# Shaping a minibinder against human C11orf68

A helical tryptophan is the landmark of this site on the human protein C11orf68, where it keeps company with methionines, alanines, tyrosines and charged side chains.

Target sequence: EDGFTAEHLAAEAMAADMDPWLVFDARTTPATELDAWLAKYPPSQVTRYGDPGSPNSEPVGWIAVYGQGYSPNSGDVQGLQAAWEALQTSGRPITPGTLRQLAITHHVLSGKWLMHLAPGFKLDHAWAGIARAVVEGQLQVAKVSPRAKEGGRQVICVYTDDFTDRLGVLEADSAIRAAGIKCLLTYKPDVYTYLGIYRANRWHLCPTLYESRFQLGGSARGSRVLDRANNVELT

Starting minibinder, 92 residues: SVTIRVEVRRGDRTYRFLFTVDSPEELRRVIKRILKFLRRLGVDEVTVEVEADSPEEAREIAEILRELFKELGFKDVTIRVEGDKVEVTGTL

Predicted structure:
């Protein structure tokens, strides 16, 4: 309904991708340096545009940690976008299965668990736990937004390399929970982002595939995961 | 329905994103918001490509885009209309 928010978020994401990132790369940096790096660049204090008094003097789009096994591979995004344009003019139905097949065909398989937290100790603690999990190998890659405005929520993105691999996505959820994260998590494949398909879209597609809710005092899993496409609890 | 492709250049980086709107009125609102945001970011160049439902709608959309780029202070505005397709480019 409010298309302004979706398009504005896409433009903001593009701008963040264009600016420099602060990166701890475990492939080239010893794990023993992680704690000092985290103390230098807490996400609640790193500012989007380099405000006075922040640890950065230049704009920062993202703060990221790359694990030992990280191998960047966005897939054939240009081919994906071209095929999507052709599909829209073909008269063929557009369904979640259509998007899944486009992603497979063009090898655009990455996706991410998302969490939103207010700036402060809780955010910095959550990020530190995720960053350690990445460096220790339980997760492969994560990023967190810098502080863009006072009081605004920031986002931590924890990537998986194949949204079609349900077990791999669930293993990442478990690793996030093992890092002490208790907030709501949502999972979104990158294919929806590259094609500009947001929550309010004309095809009634749902870009959120899974939701994970922390389970206090419950079963041994520590979270309940809902498959949004089929409205089925996976647990 | 109208498919819109926005291409943005800042320095040596180029980014693209796509979306659809249901009418020229919605197109006006959405593109105005996007161009305002991109102007605040200080991008170098914006290209808006639109595939309309008809050549008449394409011409209507071209005029909307011309007005928006002018209103928002873009320079060196070029407009190309070919059948159902419109391409407008402007710099800041």
């Amino acid at each position: 309904e409010d298309g302004f928010t979706a398009e504005h978020l896409a433009a903001e994401a593009m701008a963040a991708d264009m600016d420099p990132w602060l990166v701890f790369d475990a492939r080239t940096t010893p794990a023993t340096e992680l704690d000092a790096w985290l103390a230098k660049y807490p996400p609640s204090q790193v500012t989007r545009y380099g405000d006075p008094g922040s640890p950065n003097s230049e704009p920062v789009g993202w703060i990221a940690v790359y694990g030992q096994g990280y191998s960047p591979n966005s897939g054939d995004v240009q081919g994906l976008q071209a095929a999507w344009e052709a599909l829209q003019t073909s008269g063929r139905p557009i369904t979640p299965g259509t998007l899944r097949q486009l992603a497979i065909t063009h090898h655009v398989l990455s996706g991410k668990w998302l969490m939103h937290l207010a700036p402060g100790f809780k955010l910095d603690h959550a990020w530190a736990g995720i960053a350690r999990a990445v460096v220790e190998g339980q997760l492969q890659v994560a990023k967190v937004s810098p502080r863009a405005k006072e009081g605004g929520r920031q986002v931590i993105c924890v990537y998986t390399d194949d949204f079609t691999d349900r077990l791999g996505v669930l293993e990442a959820d478990s690793a996030i929970r093992a890092a002490g994260i208790k907030c709501l998590l949502t999972y979104k494949p990158d294919v929806y982002t590259y094609l500009g398909i947001y929550r309010a879209n004309r095809w009634h597609l749902c870009p959120t595939l899974y939701e994970s809710r922390f389970q206090l005092g419950g079963s041994a899993r520590g979270s309940r995961v809902l498959d949004r496409a089929n409205n089925v609890e996976l647990t | 329905s109208v498919t819109i492709r926005v291409e943005v250049r800042r320095g040596d980086r180029t980014y693209r994103f796509l979306f659809t709107v249901d009418s020229p009125e919605e197109l006006r609102r959405v593109i105005k918001r996007i161009l305002k945001f991109l102007r605040r970011l200080g991008v170098d160049e914006v290209t808006v490509e639109v595939e309309a439902d008809s050549p008449e709608e394409a011409r209507e959309i071209a005029e909307i885009l011309r007005e928006l780029f002018k209103e928002l202070g873009f320079k060196d505005v070029t407009i190309r209309v070919e059948g159902d397709k419109v391409e407008v480019t402007g710099t800041l």

All structures and binding effects here are computed, and none has been checked by experiment. Each trial mutates the best design so far, called the reference, and is compared with it.

## Trial 1: L18Y/F19W/K32E

Q: The starting design has no reliable placement on the target. What follows from L18Y/F19W in its second strand and K32E in its first helix?

A: No change is expected. The binder still finds no convincing position, and the mutations are dropped.

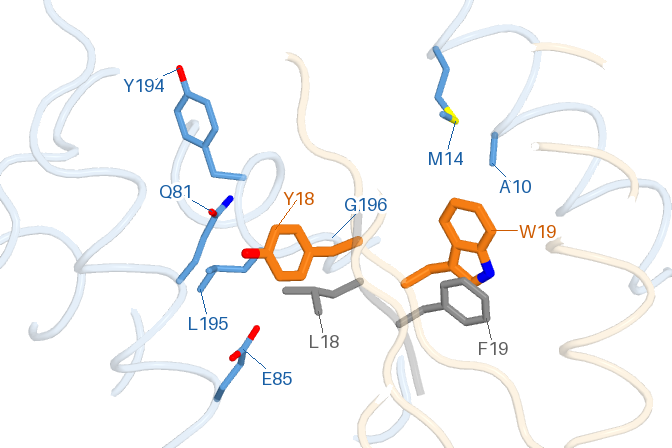
Binder L18Y/F19W near target M14, Q81 and L195, with old side chains gray, new ones orange and target residues blue. These views use one predicted model apiece and draw its polar contacts as dashes; the text counts only contacts that most of the models share.

## Trial 2: F19W/E26R

Q: What if F19W instead accompanies E26R, a charge reversal in the first helix?

A: The prediction stays equally poor, with no dependable contacts to interpret. The start remains the reference.

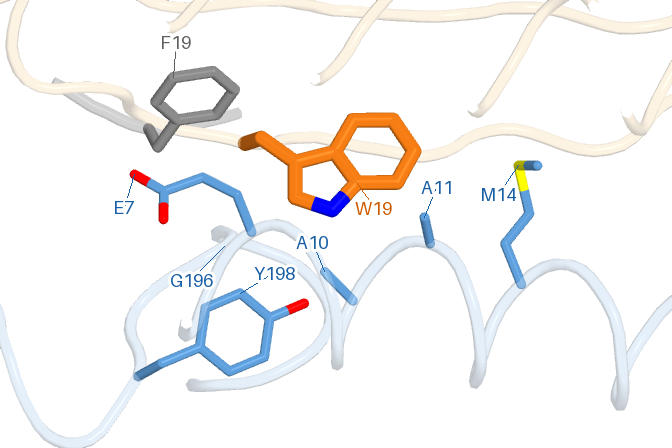
Binder F19W near target M14, G196 and Y198.

## Trial 3: V30F/R33M/F37W

Q: V30F/R33M/F37W alters one face of the first helix, so far without defined contacts. How does the design fare?

A: These mutations are expected to help greatly, giving a new reference. Binder F30 rests against target E7 and A10, M33 against target E7, H8 and A11, and W37 against target H8, A11, E12 and A15. Small alanines probably leave room for large hydrophobic side chains, though no single mutation can claim the credit.

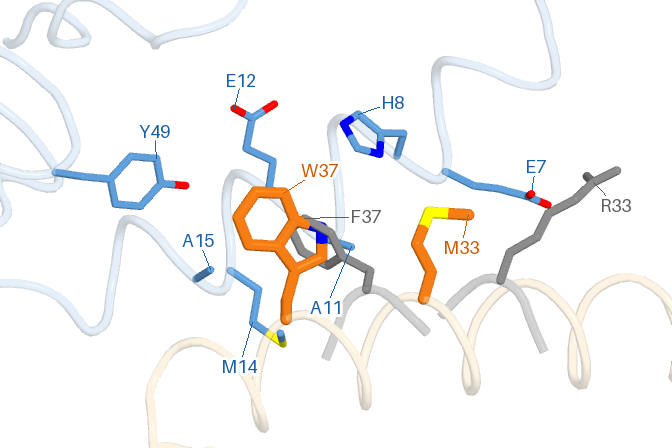
Binder F37W and R33M beside target E7, H8, A11, E12 and A15.

## Trial 4: F19W/D22E/M33L/R40Y

Q: Binder F19 touches target M14 and Y198, and loop residue D22 hydrogen-bonds to the target's R202 backbone. Binder M33 covers target E7, H8 and A11, while R40 meets target Y49. What does F19W/D22E/M33L/R40Y do?

A: It is expected to hurt and is discarded. Binder E22 gains a salt bridge to target R202 and Y40 retains target Y49, but L33 loses target E7 and W19 shifts to target A10. Leaving the target's M14 and Y198 may contribute.

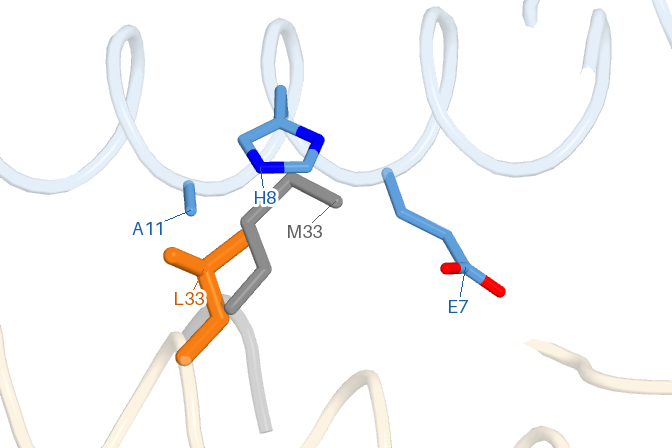
Binder M33L beside target E7, H8 and A11.

## Trial 5: L18Y/E26K

Q: Binder L18 contacts target Q81 and L195 and pairs its backbone with target G196. Binder E26 lies near the similarly charged target E7. What comes of L18Y/E26K?

A: Little difference is expected, so the reference stands. Binder Y18 hydrogen-bonds to target E85 but loses the backbone pairing, while K26 removes the like-charge pair and only grazes target T5. Gains and losses may cancel.

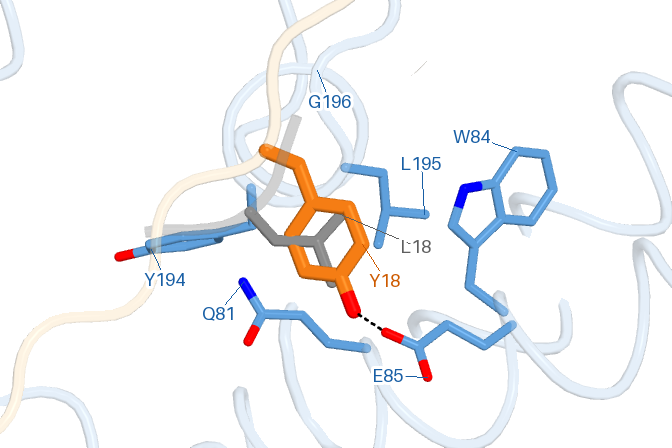
Binder L18Y near target Q81, E85, L195 and G196.

## Trial 6: Y15W/L18Y

Q: On the second strand, binder Y15 leans on target M18, and L18 on target Q81 and L195. What happens with Y15W/L18Y?

A: The pair is expected to be roughly neutral and is not kept. Binder W15 keeps the same partner, and Y18 adds target W84 and E85, perhaps offset by the lost backbone bond to target G196.

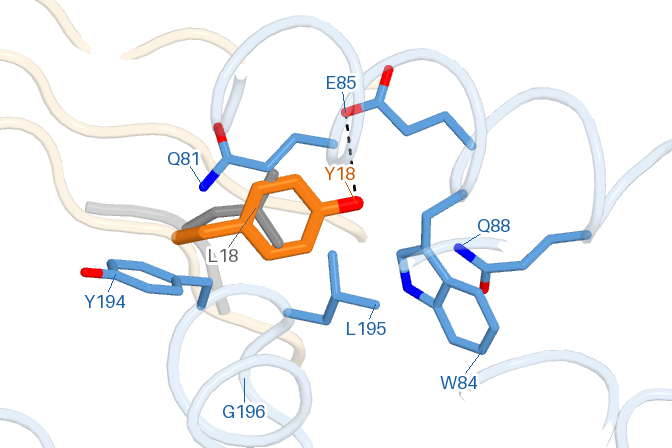
Binder L18Y among target Q81, W84, E85 and L195.

## Trial 7: R10H/T20Y/F30H

Q: Binder R10, in the first strand, forms a salt bridge with target D19. T20, in the second, hydrogen-bonds to target W84, L195 and G196, and F30 covers target E7 and A10. Where does R10H/T20Y/F30H lead?

A: This set is expected to hurt, and the reference holds. Binder H10 touches target M18 without the salt bridge, Y20 loses its backbone bond to target G196, and H30 loses target A10. Any of these could matter.

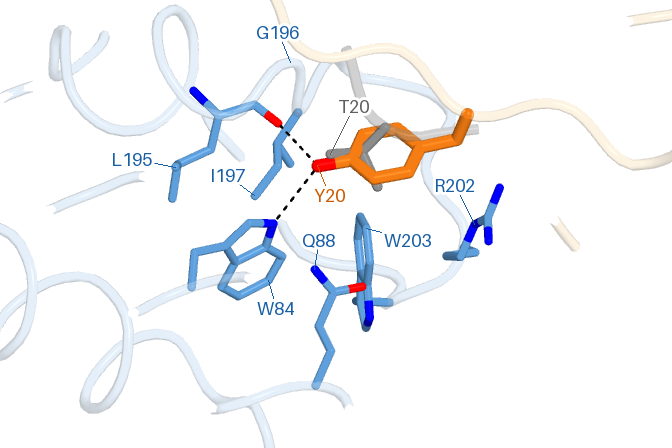
Binder T20Y near target W84, G196, R202 and W203.

## Trial 8: V8I/Y15W/L18Y

Q: Binder V8, in the first strand, shares target M18 with binder Y15, while L18 adjoins target Q81 and L195. What about V8I/Y15W/L18Y?

A: It is expected to hurt badly and is rejected. Binder I8 and W15 still touch target M18, and Y18 bonds to target E85 but loses target L195. Since Y15W/L18Y was about neutral, suspicion falls on isoleucine's extra bulk.

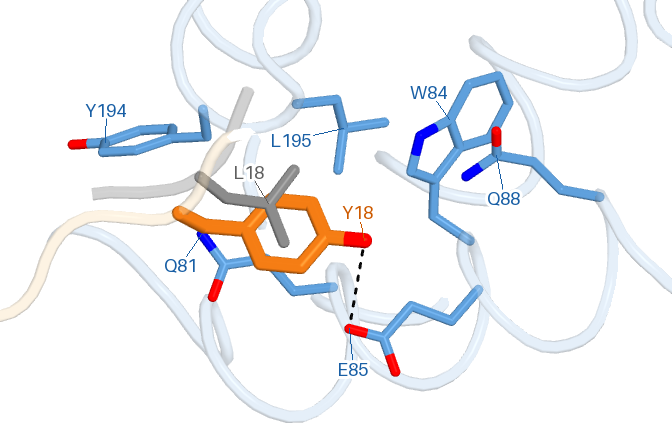
Binder L18Y beside target Q81, W84 and E85.

## Trial 9: R10K/L18Y/F19W/E51K

Q: Binder R10 pairs with target D19, L18 touches target Q81 and L195, and F19 touches target M14 and Y198. In the third strand, E51 sits near target E85. How does R10K/L18Y/F19W/E51K fare?

A: The combination is expected to help greatly and becomes the reference. Binder K10 gives up the salt bridge, Y18 reaches target W84 and E85, and W19 adds target G196 to its predecessor's partners. Binder K51 now lies against target E85, plausibly replacing repulsion with attraction, although its contribution is not isolated.

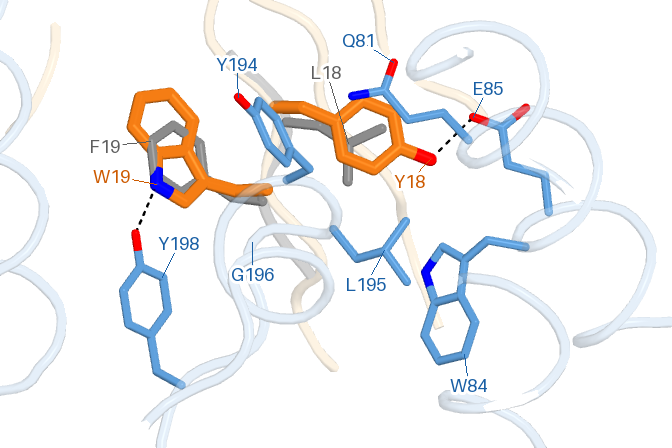
Binder L18Y/F19W near target W84, E85, G196 and Y198.

## Trial 10: T20V/D22E/K36E

Q: Binder T20 hydrogen-bonds to target W84, L195 and G196, D22 now has a salt bridge to target R202, and helical K36 lacks a consistent partner. What does T20V/D22E/K36E bring?

A: It is expected to hurt severely and is set aside. Binder V20 keeps only target W203, E22 loses the salt bridge, and E36 remains unengaged. Valine resembles threonine in shape but lacks its hydroxyl, so the lost hydrogen bonding is a likely cause.

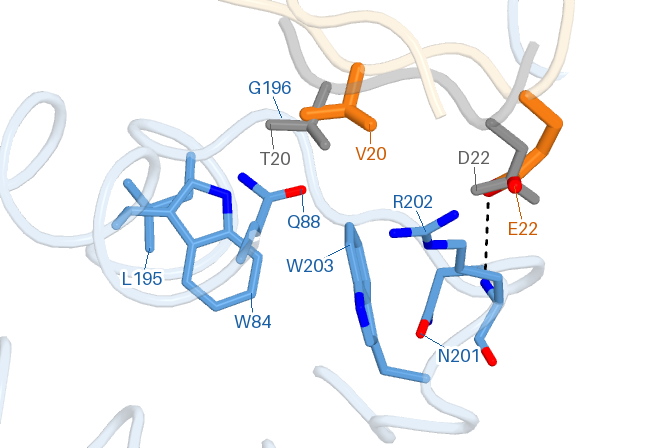
Binder T20V/D22E near target W84, L195, R202 and W203.

## Trial 11: V8I

Q: Binder V8 rests on target M18. What does V8I do alone?

A: This mutation is expected to hurt, so valine stays. Binder I8 keeps the contact, but T20 loses its hydrogen bond to target W84, suggesting that the added bulk nudges the sheet.

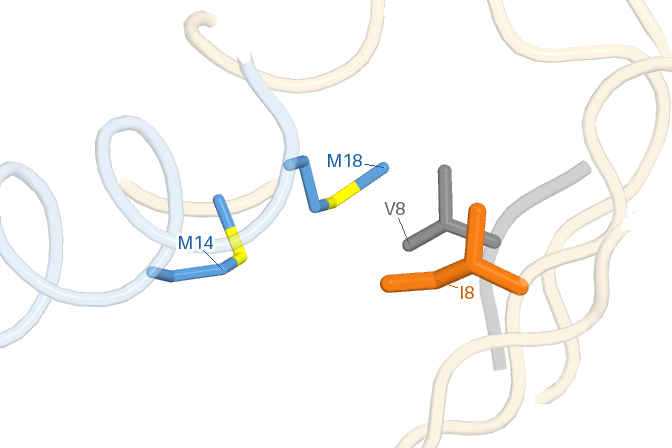
Binder V8I beside target M14 and M18.

## Trial 12: V8F

Q: And V8F, which brings an aromatic ring to that contact with target M18?

A: The ring is expected to hurt considerably and is not retained. The binder docks differently, with F8 against target A15, probably because the original space is too tight.

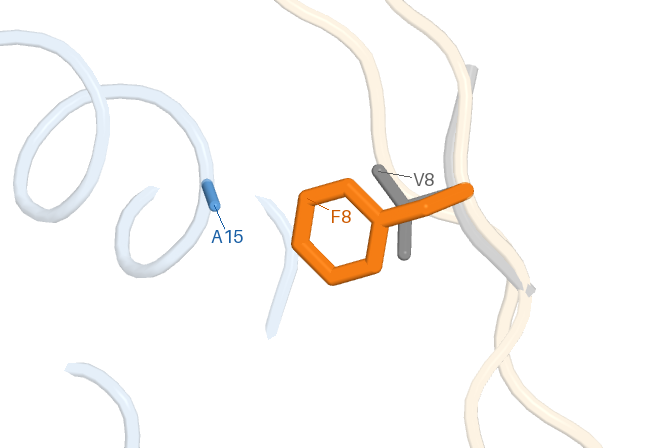
Binder V8F near target A15, with the old binder overlaid on the new pose.

## Trial 13: D22E/M33L

Q: Binder D22 engages target R202, and M33 now touches only target H8. What results from D22E/M33L?

A: The pair is expected to help and is carried forward. Binder E22 keeps the salt bridge, adding a bond to the target's R202 backbone and contact with target N201. Binder L33 spans target E7, H8 and A11. Longer reach or snugger packing may be responsible. Both mutations appeared in trial 4, so their surroundings seem to matter.

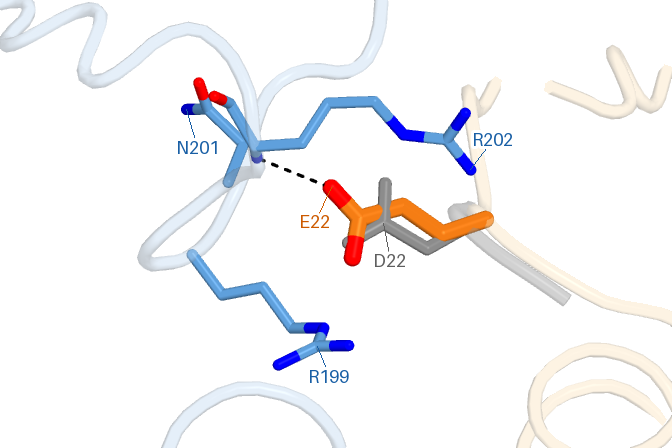
Binder D22E near target R199, N201 and R202.

## Trial 14: W19I/K51M

Q: Binder W19 lies against target M14 and Y198, and K51 against target E85. What is the effect of W19I/K51M?

A: It is expected to hurt substantially, leaving the reference unchanged. Binder I19 trades target M14 for target E7 and A10, and M51 scarcely reaches target E85. Losing the ring, the positive charge or both could explain this.

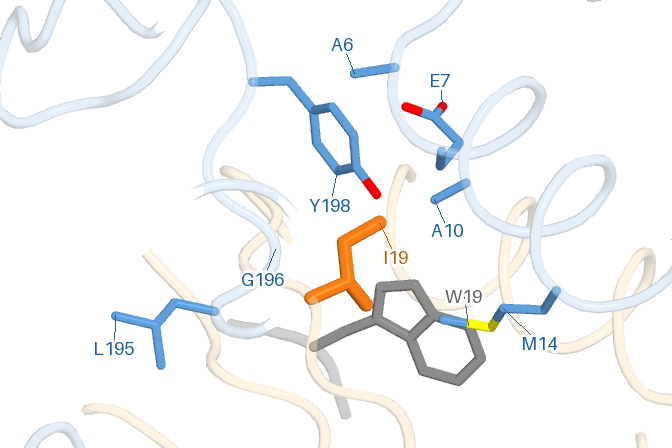
Binder W19I near target E7, A10, M14 and Y198.

## What the target wants

The best design comes from trial 13 and is predicted to bind far better than the start. It carries R10K/L18Y/F19W/D22E/V30F/R33L/F37W/E51K.

Final sequence: SVTIRVEVRKGDRTYRFYWTVESPEELRRFIKLILKWLRRLGVDEVTVEVKADSPEEAREIAEILRELFKELGFKDVTIRVEGDKVEVTGTL

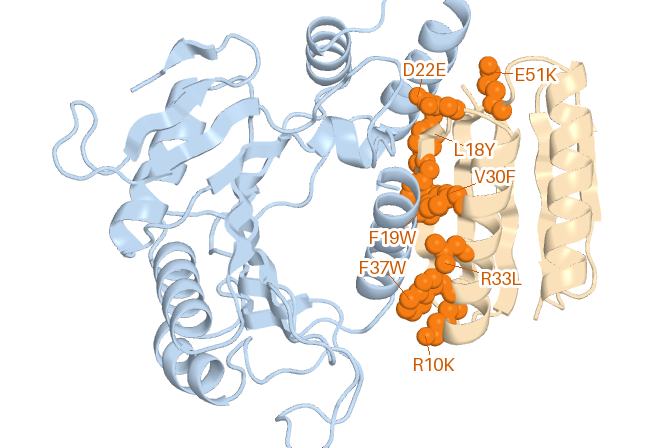
The final complex, with the target pale blue, the binder pale orange and side chains that differ from the start as orange spheres.

The predictions favor a hydrophobic helix face, with binder F30, L33 and W37 covering target A10, A11 and A15. On the second strand, they favor an aromatic residue at 19 against target M14 and Y198, and threonine at 20, bonding to target W84 and the target backbone at L195 and G196. Binder E22 complements target R202, while binder R5, K51 and Y18 surround target E85, though that tyrosine has no demonstrated benefit of its own.

They disfavor enlarging binder V8 beside target M18. With less certainty, because these mutations came in groups, they also discourage replacing binder T20, putting histidine at 30, or removing the ring at 19 and the positive charge at 51.